User: The target is the molybdopterin synthase sulfur carrier subunit from an Actinomycetes bacterium.

Target sequence: MQQVQVHLFAGARATSSDVIEVSPGTLTSVLEQCIAKYPSLSQAIPQCAYLVNGLTCGDMEQEISAGSRVDVLPRFAGGA

Starting minibinder: SNNLPISEPAREMVKARLILNEQEAEMGNVEESIRQLEGLADYVKDYSELRREVERLLRKVKRMQ

The two are predicted to dock like this:
Amino acid sequence: MQQVQVHLFAGARATSSDVIEVSPGTLTSVLEQCIAKYPSLSQAIPQCAYLVNGLTCGDMEQEISAGSRVDVLPRFAGGA
Amino acid sequence: SNNLPISEPAREMVKARLILNEQEAEMGNVEESIRQLEGLADYVKDYSELRREVERLLRKVKRMQ
């Protein structure tokens, strides 16, 4: 119950399994845990933007506390 | 009301993108925020309520230039 919920958005067709629960840690650690569960994310995640509890976060060393929500959002290049 | 033309996960993504792009523009990343909002507007072009939300924010951010 002391987890971080990571909401991964994969474009218009969001899949029902786009929420991952991981252990607290730095934003880097949180994202690495997501990649461990879904290795294909390793190419996409570094190009994403992040919200931590509704606030944009550019600090990969920011500590993400238990019970936090992280949104991992694709960047838009136009189309599809 | 159940008249949403877009899936709920995609709607949540658009709302999260609006939050992020407004904050990025407020932090000074105005030109990049405009680029991303223009792409998002195209993404939701067939969903009039979401399109209006994106276009409203796009106009606001363009005034920050």
């Amino acid at each position: 119950m002391q987890q971080v919920q990571v909401h991964l958005f994969a474009g218009a067709r969001a899949t029902s399994s786009d929420v991952i629960e991981v252990s607290p840690g730095t934003l880097t650690s949180v994202l690495e845990q997501c990649i461990a569960k879904y290795p294909s994310l390793s190419q996409a995640i570094p190009q994403c933007a992040y919200l931590v509890n509704g606030l944009t976060c550019g600090d990969m060393e920011q500590e993400i506390s238990a019970g936090s929500r992280v949104d991992v959002l694709p960047r838009f290049a136009g189309g599809a | 009301s159940n008249n949403l033309p877009i899936s709920e996960p995609a709607r949540e993504m658009v709302k999260a993108r609006l939050i992020l792009n407004e904050q990025e523009a407020e932090m000074g990343n105005v030109e990049e925020s405009i680029r991303q909002l223009e792409g998002l507007a195209d993404y939701v072009k067939d969903y009039s309520e979401l399109r209006r939300e994106v276009e409203r924010l796009l106009r606001k951010v363009k005034r920050m230039q």

Reply: Every structure and outcome here is a model's prediction, not an experimental measurement.

User: Binder Q36 grazes target R75 and F76, while binder L18 and D42 make no steady contact. How do L18→I, Q36→N and D42→E alter recognition?

Reply: Predicted recognition worsens, and the starting design remains the parent. No reliable pose emerges, and such peripheral contacts don't explain the decline.

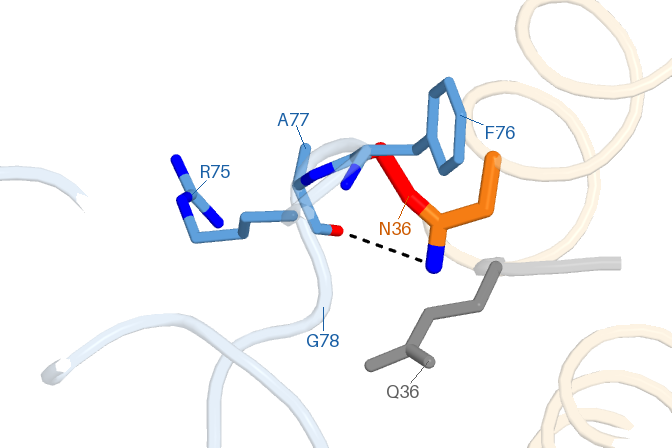
Q36→N near target R75 and F76, with the old side chain gray, the new one orange and target residues blue. The close-ups each come from a single predicted structure, whose polar contacts are dashed; the text follows the consensus of the predictions, so the two can differ.

User: What do P9→E, M13→I and Q23→A do to affinity? On the target, the proline brushes F9 and A14, the methionine lies against F9, P74 and F76, and the glutamine touches L55 and hydrogen-bonds to the G54 and T56 backbone.

Reply: They lower predicted affinity sharply, leaving the pose uncertain. Alanine cannot make those hydrogen bonds, and branched isoleucine may fit worse than flexible methionine.

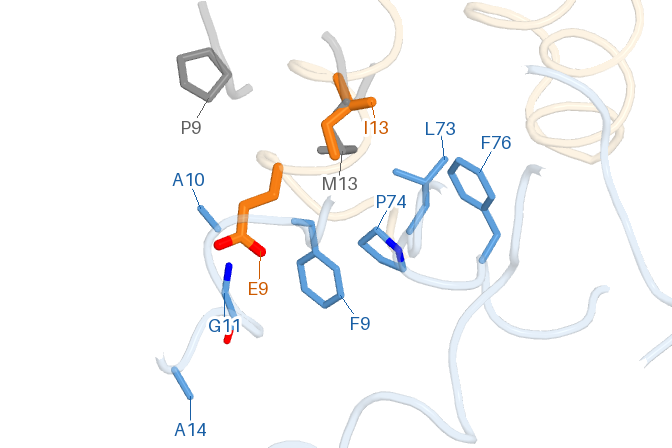
M13→I and P9→E near target F9, P74 and F76.

User: How do A16→L, L20→Q and D42→N look for binding? Binder A16 touches target L73, and binder L20 sits against target A49, L51 and L73.

Reply: Very poor; predicted binding deteriorates greatly, with no dependable pose. Putting polar glutamine on that hydrophobic strand surface is a plausible cause.

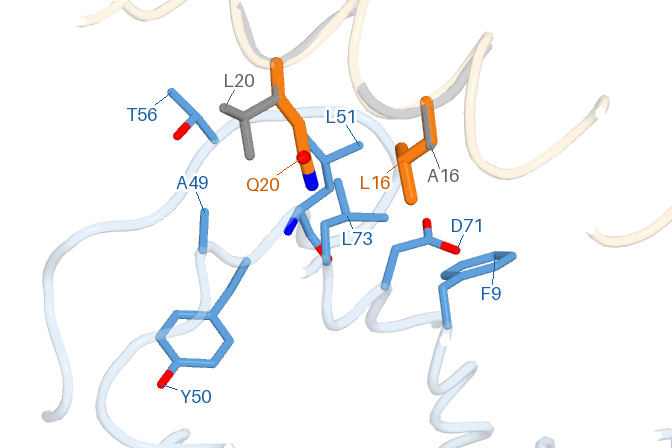
L20→Q and A16→L near target L51 and L73, overlaid on the parent's pose.

User: Do R17→I and R35→A leave binding intact? Binder R17 contacts target L73 and F76 and hydrogen-bonds to the P74 backbone; binder R35 has no steady partner.

Reply: Yes, predicted binding improves greatly, and this becomes the parent. I17 nestles against target L73, P74 and F76, A35 skims F76 and G78, and binder E24 gains packing and a hydrogen bond with target T56. The nonpolar patch probably suits isoleucine better than a charged side chain, though either mutation could contribute.

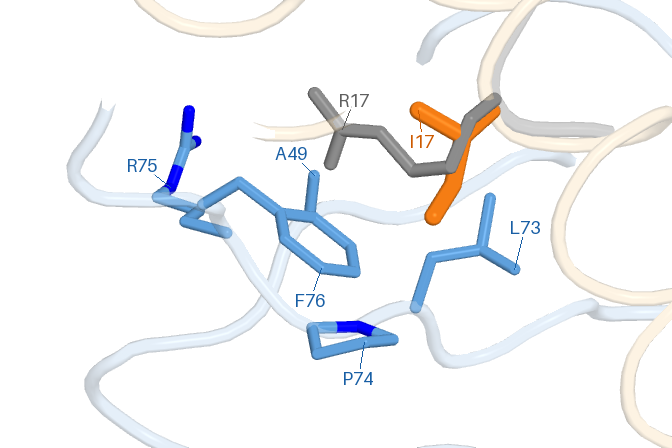
R17→I beside target L73, P74 and F76.

User: With A10→M, A16→R and E26→R, should we expect improvement? Only binder A16 has a steady contact, with target L73.

Reply: Yes, improvement is expected, and all three carry into the new parent. R16 stretches across target L51 and L73 to form a salt bridge with D71, despite the like charge of R69 nearby. M10 and R26 make no steady contact, so R16 is the likeliest contributor, though it isn't tested alone.

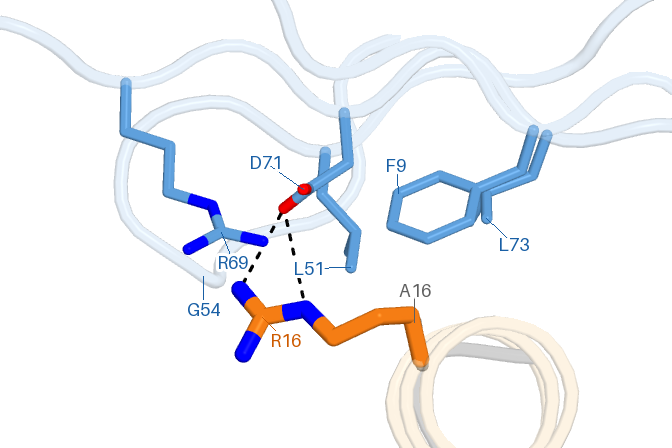
A16→R among target L51, R69, D71 and L73.

User: How do P9→D, R16→A and I17→Y alter recognition? The proline grazes target F9, the arginine bridges to D71, and the isoleucine contacts L73, P74 and F76.

Reply: Modelled recognition worsens greatly. Y17 keeps those contacts and hydrogen-bonds to the target's P74 backbone, while D9 pairs with target R13 but nears negative D18. A16 reaches only target F9 and L73, and packing of binder M13 on target P74 and binder E24 on target T56 is lost. The new bonds apparently cannot offset the lost packing and D71 bridge.

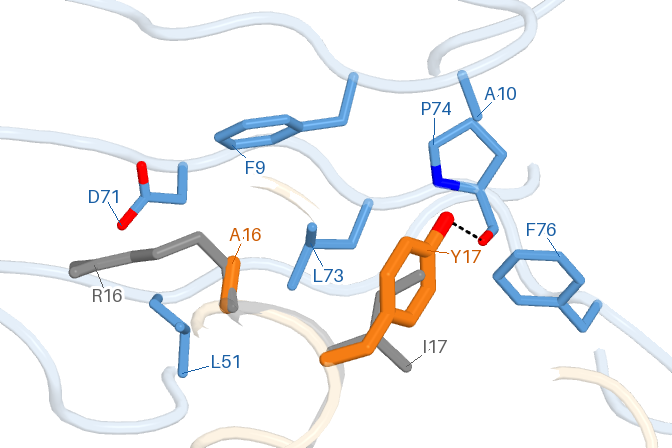
R16→A and I17→Y near target D71, L73 and F76.

User: What do Q23→M and E24→N do to affinity? Both original residues touch and hydrogen-bond to target T56, and the glutamine also engages G54 and L55.

Reply: Computed affinity drops steeply. N24 still bonds to target T56, and M23 touches L55 and T56 but cannot replace glutamine's backbone hydrogen bonds. The pose shifts and binder I19 leaves target L51, suggesting those bonds help position the helix.

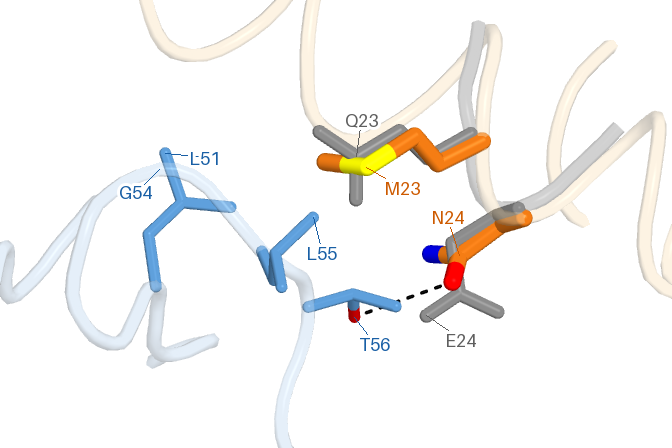
Q23→M and E24→N beside target G54, L55 and T56.

User: How do R16→Q and Q23→D look? The original residues bond to target D71 and the G54 and T56 backbone, respectively.

Reply: Poor: predicted binding falls a long way, and the placement is unreliable. Glutamine cannot form a salt bridge, and aspartate is shorter and lacks an amide donor, so both anchors probably suffer.

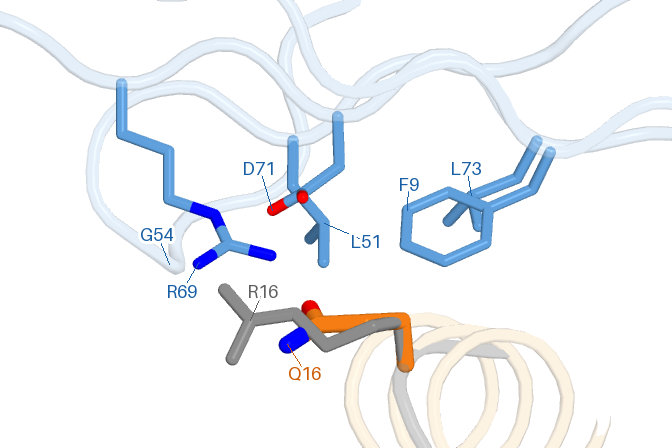
R16→Q near target R69 and D71, overlaid on the parent's pose.

User: Do N21→L, S33→A and K62→R leave binding intact? None of these binder positions steadily touches the target.

Reply: Yes, predicted binding is essentially untouched, and the parent stays. The new side chains also make no steady contact, which likely explains the tolerance, although binder Q36 stops packing against target R75.

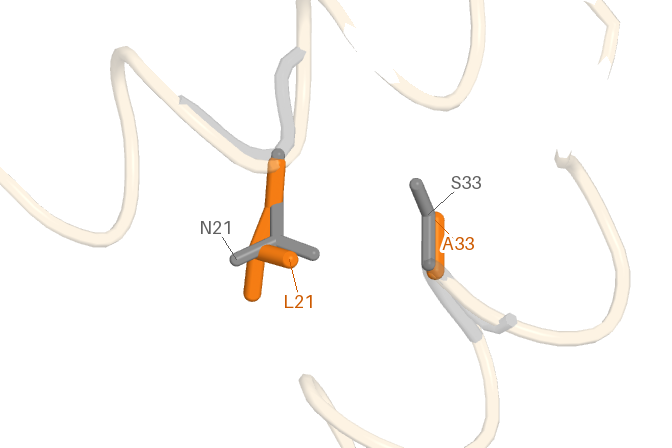
N21→L and S33→A, with no target residue close enough to draw.

User: Should we expect improvement from L20→E, A35→L and G39→Y? The leucine covers target A49, L51 and L73, while the alanine and glycine lightly touch the region around F76.

Reply: No, expect a large decline, with no convincing pose. Glutamate would bury a charge against hydrophobic residues, and the bulkier replacements may crowd target F76.

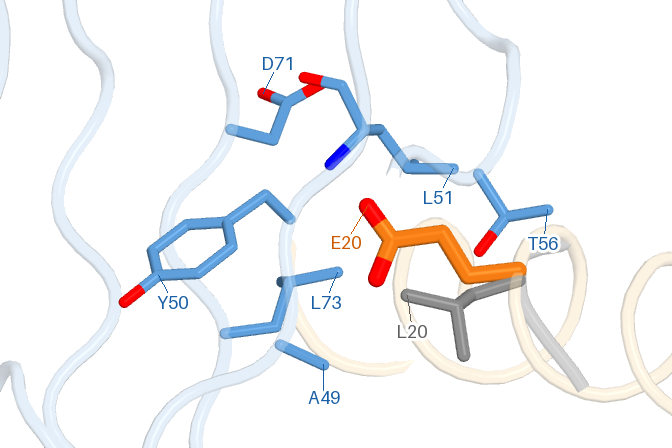
L20→E near target A49, L51 and L73, overlaid on the parent's pose.

User: How do R16→M, E24→R and Y43→A alter recognition? The original residues engage target D71, T56 and F76, respectively.

Reply: Predicted recognition is much worse, and the pose is unresolved. Methionine gives up the salt bridge and alanine removes an aromatic partner for target F76, but the blame can't be apportioned.

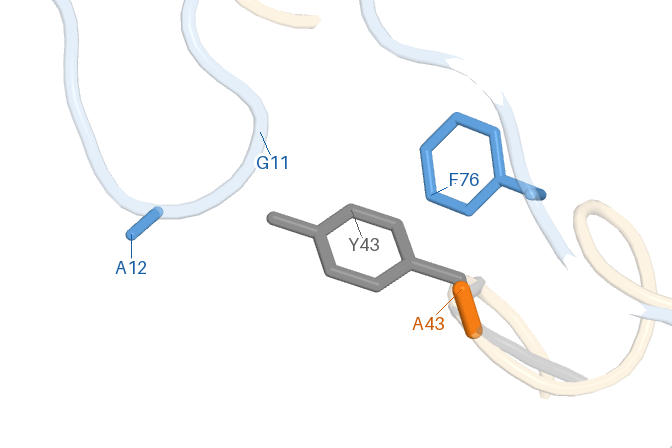
Y43→A near target F76, overlaid on the parent's pose.

User: What do Q23→M, L40→F and D42→E do to affinity? The glutamine bonds to the target's G54 and T56 backbone, the leucine touches F76, and the aspartate has no steady partner.

Reply: They lower modelled affinity greatly. F40 still meets target F76, E42 stays free, and M23 again packs without hydrogen bonds. Binder I19 and E24 lose their packing against target L51 and T56. This echoes the earlier methionine design, pointing to a need for glutamine's amide.

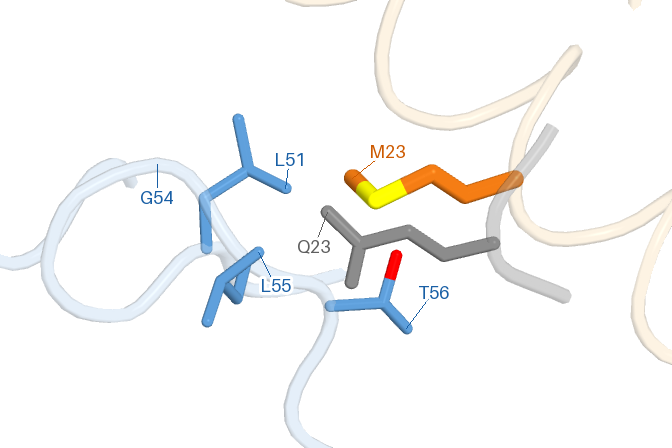
Q23→M beside target G54, L55 and T56.

User: How do I17→S, E24→Y and G39→F look? The isoleucine rests on target L73, P74 and F76, the glutamate bonds to T56, and the glycine grazes F76.

Reply: Very poor in the prediction, with no trustworthy pose. Small, polar serine probably leaves the hydrophobic patch uncovered, and the added rings may not fit.

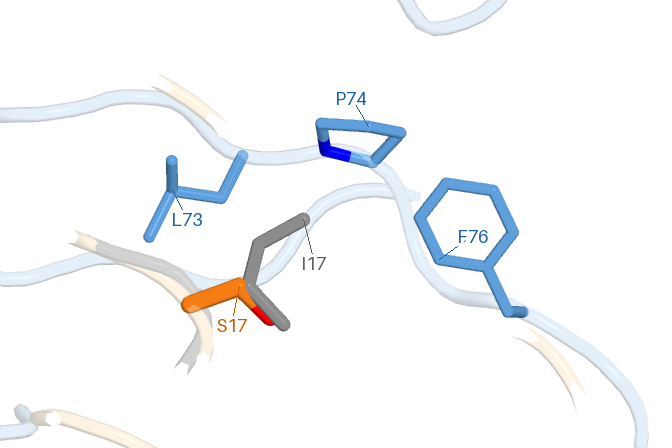
I17→S near target L73, P74 and F76, overlaid on the parent's pose.

User: Do I19→T and L20→Y leave binding intact? Both original residues touch target L51, and the leucine also meets A49 and L73.

Reply: No, they badly impair predicted binding. T19 merely skims target G54. Y20 contacts target A49, L51 and T56 and hydrogen-bonds to R75, but loses L73. The added bond seems a poor trade for hydrophobic fit.

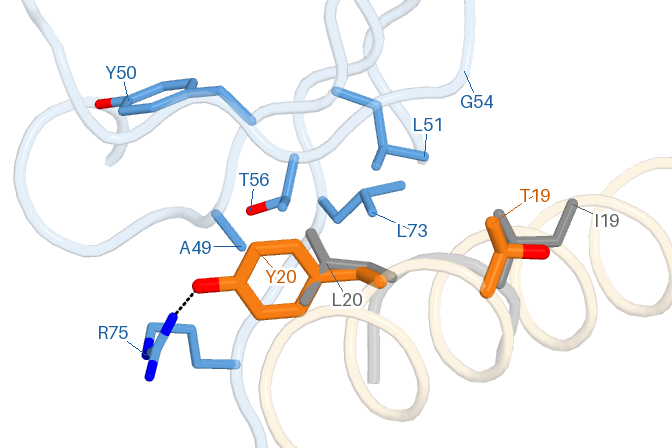
L20→Y and I19→T around target L51, L73 and R75.

User: Should we expect improvement from E12→D, I17→A and G39→S? The glutamate touches target F9 and forms a salt bridge with R69, the isoleucine covers L73, P74 and F76, and the glycine brushes F76.

Reply: No, expect a steep decline and an uncertain pose. Aspartate may fall short of target R69, and alanine offers little nonpolar surface.

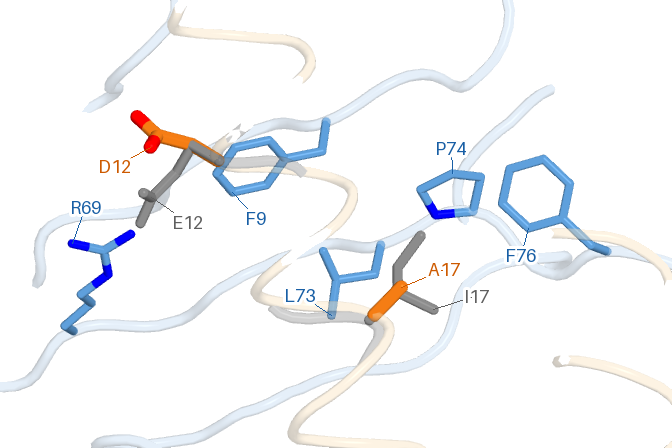
I17→A and E12→D near target F9, R69 and P74, overlaid on the parent's pose.

User: How do R16→A and L20→F alter recognition? Both original residues contact target L51 and L73, with the arginine also reaching D71 and the leucine A49.

Reply: Computed recognition worsens. F20 keeps leucine's contacts and adds target T56, but A16 touches only L73. Losing the salt bridge may explain the decline, so phenylalanine's own effect is unclear.

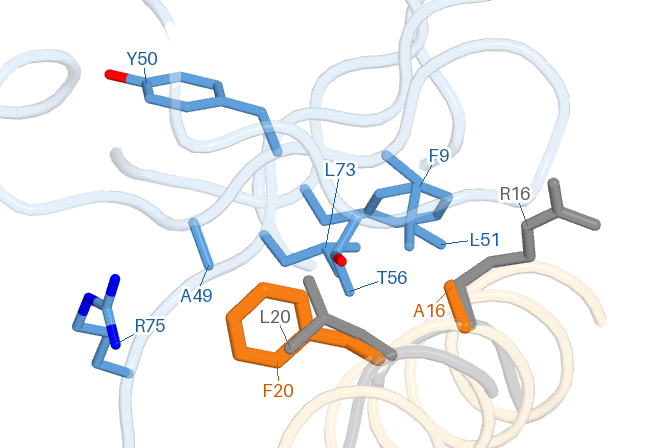
L20→F and R16→A near target A49, L51 and L73.

User: What do R16→Y, L20→I and D42→T do to affinity? The arginine pairs with target D71, the leucine covers A49, L51 and L73, and the aspartate sits free.

Reply: Predicted affinity falls sharply, without a credible pose. Tyrosine lacks the positive charge, and isoleucine's branching near the backbone may spoil the fit.

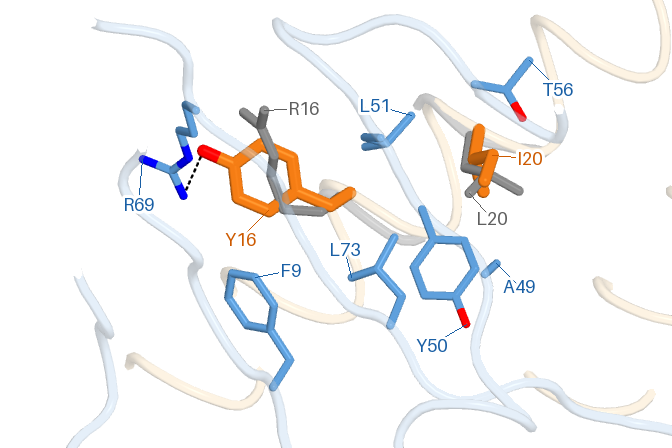
R16→Y and L20→I near target L51, R69 and L73.

User: How do I19→L and L20→V look? Binder I19 touches target L51, and binder L20 spans A49, L51 and L73.

Reply: Poor; modelled binding deteriorates. L19 keeps target L51 and adds G54, but V20 retains only L51. Valine is probably too short to span the patch.

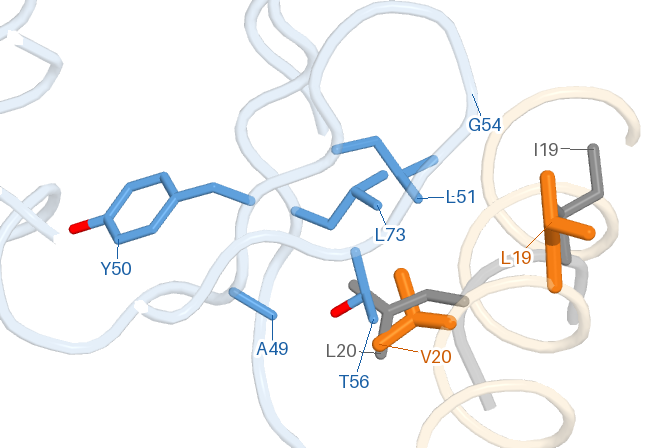
L20→V and I19→L near target A49, L51 and L73.

User: Do E12→R and Q23→H leave binding intact? The glutamate contacts target F9 and R69, and the glutamine bonds to the G54 and T56 backbone.

Reply: No, predicted binding is severely impaired and the pose is doubtful. Arginine would repel target R69, and histidine may not reproduce glutamine's bonding geometry.

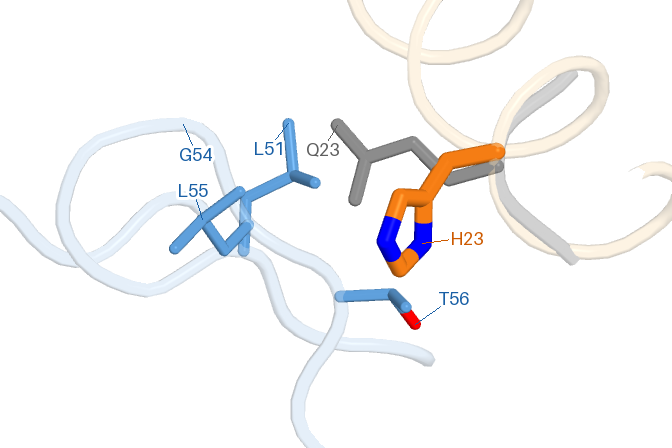
Q23→H near target G54, L55 and T56, overlaid on the parent's pose.

User: Which design is best overall, and what does this target want?

Reply: The best carries A10→M, A16→R, R17→I, E26→R and R35→A. It has a confidently modelled interface and is predicted to bind far better than the start.

Final sequence: SNNLPISEPMREMVKRILILNEQEARMGNVEESIAQLEGLADYVKDYSELRREVERLLRKVKRMQ

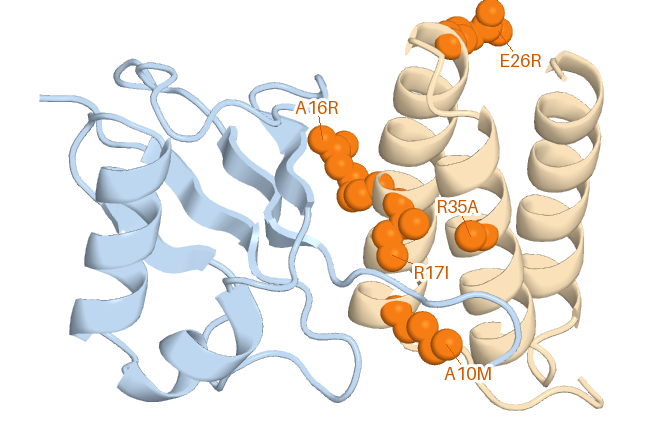
The final complex, with the target pale blue, the binder pale orange and side chains changed from the start as orange spheres.

The predictions favor a hydrophobic face on the binder's first helix: M13 and I17 over target P74 and F76, I19 against L51, and L20 spanning A49, L51 and L73. From the second helix, binder L40 and Y43 flank target F76, and binder Q36 bonds to its backbone.

Around that face, they favor long polar side chains: negative E12 for target R69, positive R16 for target D71, Q23's amide for the target's G54 and T56 backbone, and E24 for target T56.

They disfavor small or polar residues at binder position 17, replacing L20 or Q23, and removing or reversing the paired charges. Because the mutations come in groups, each preference is an inference.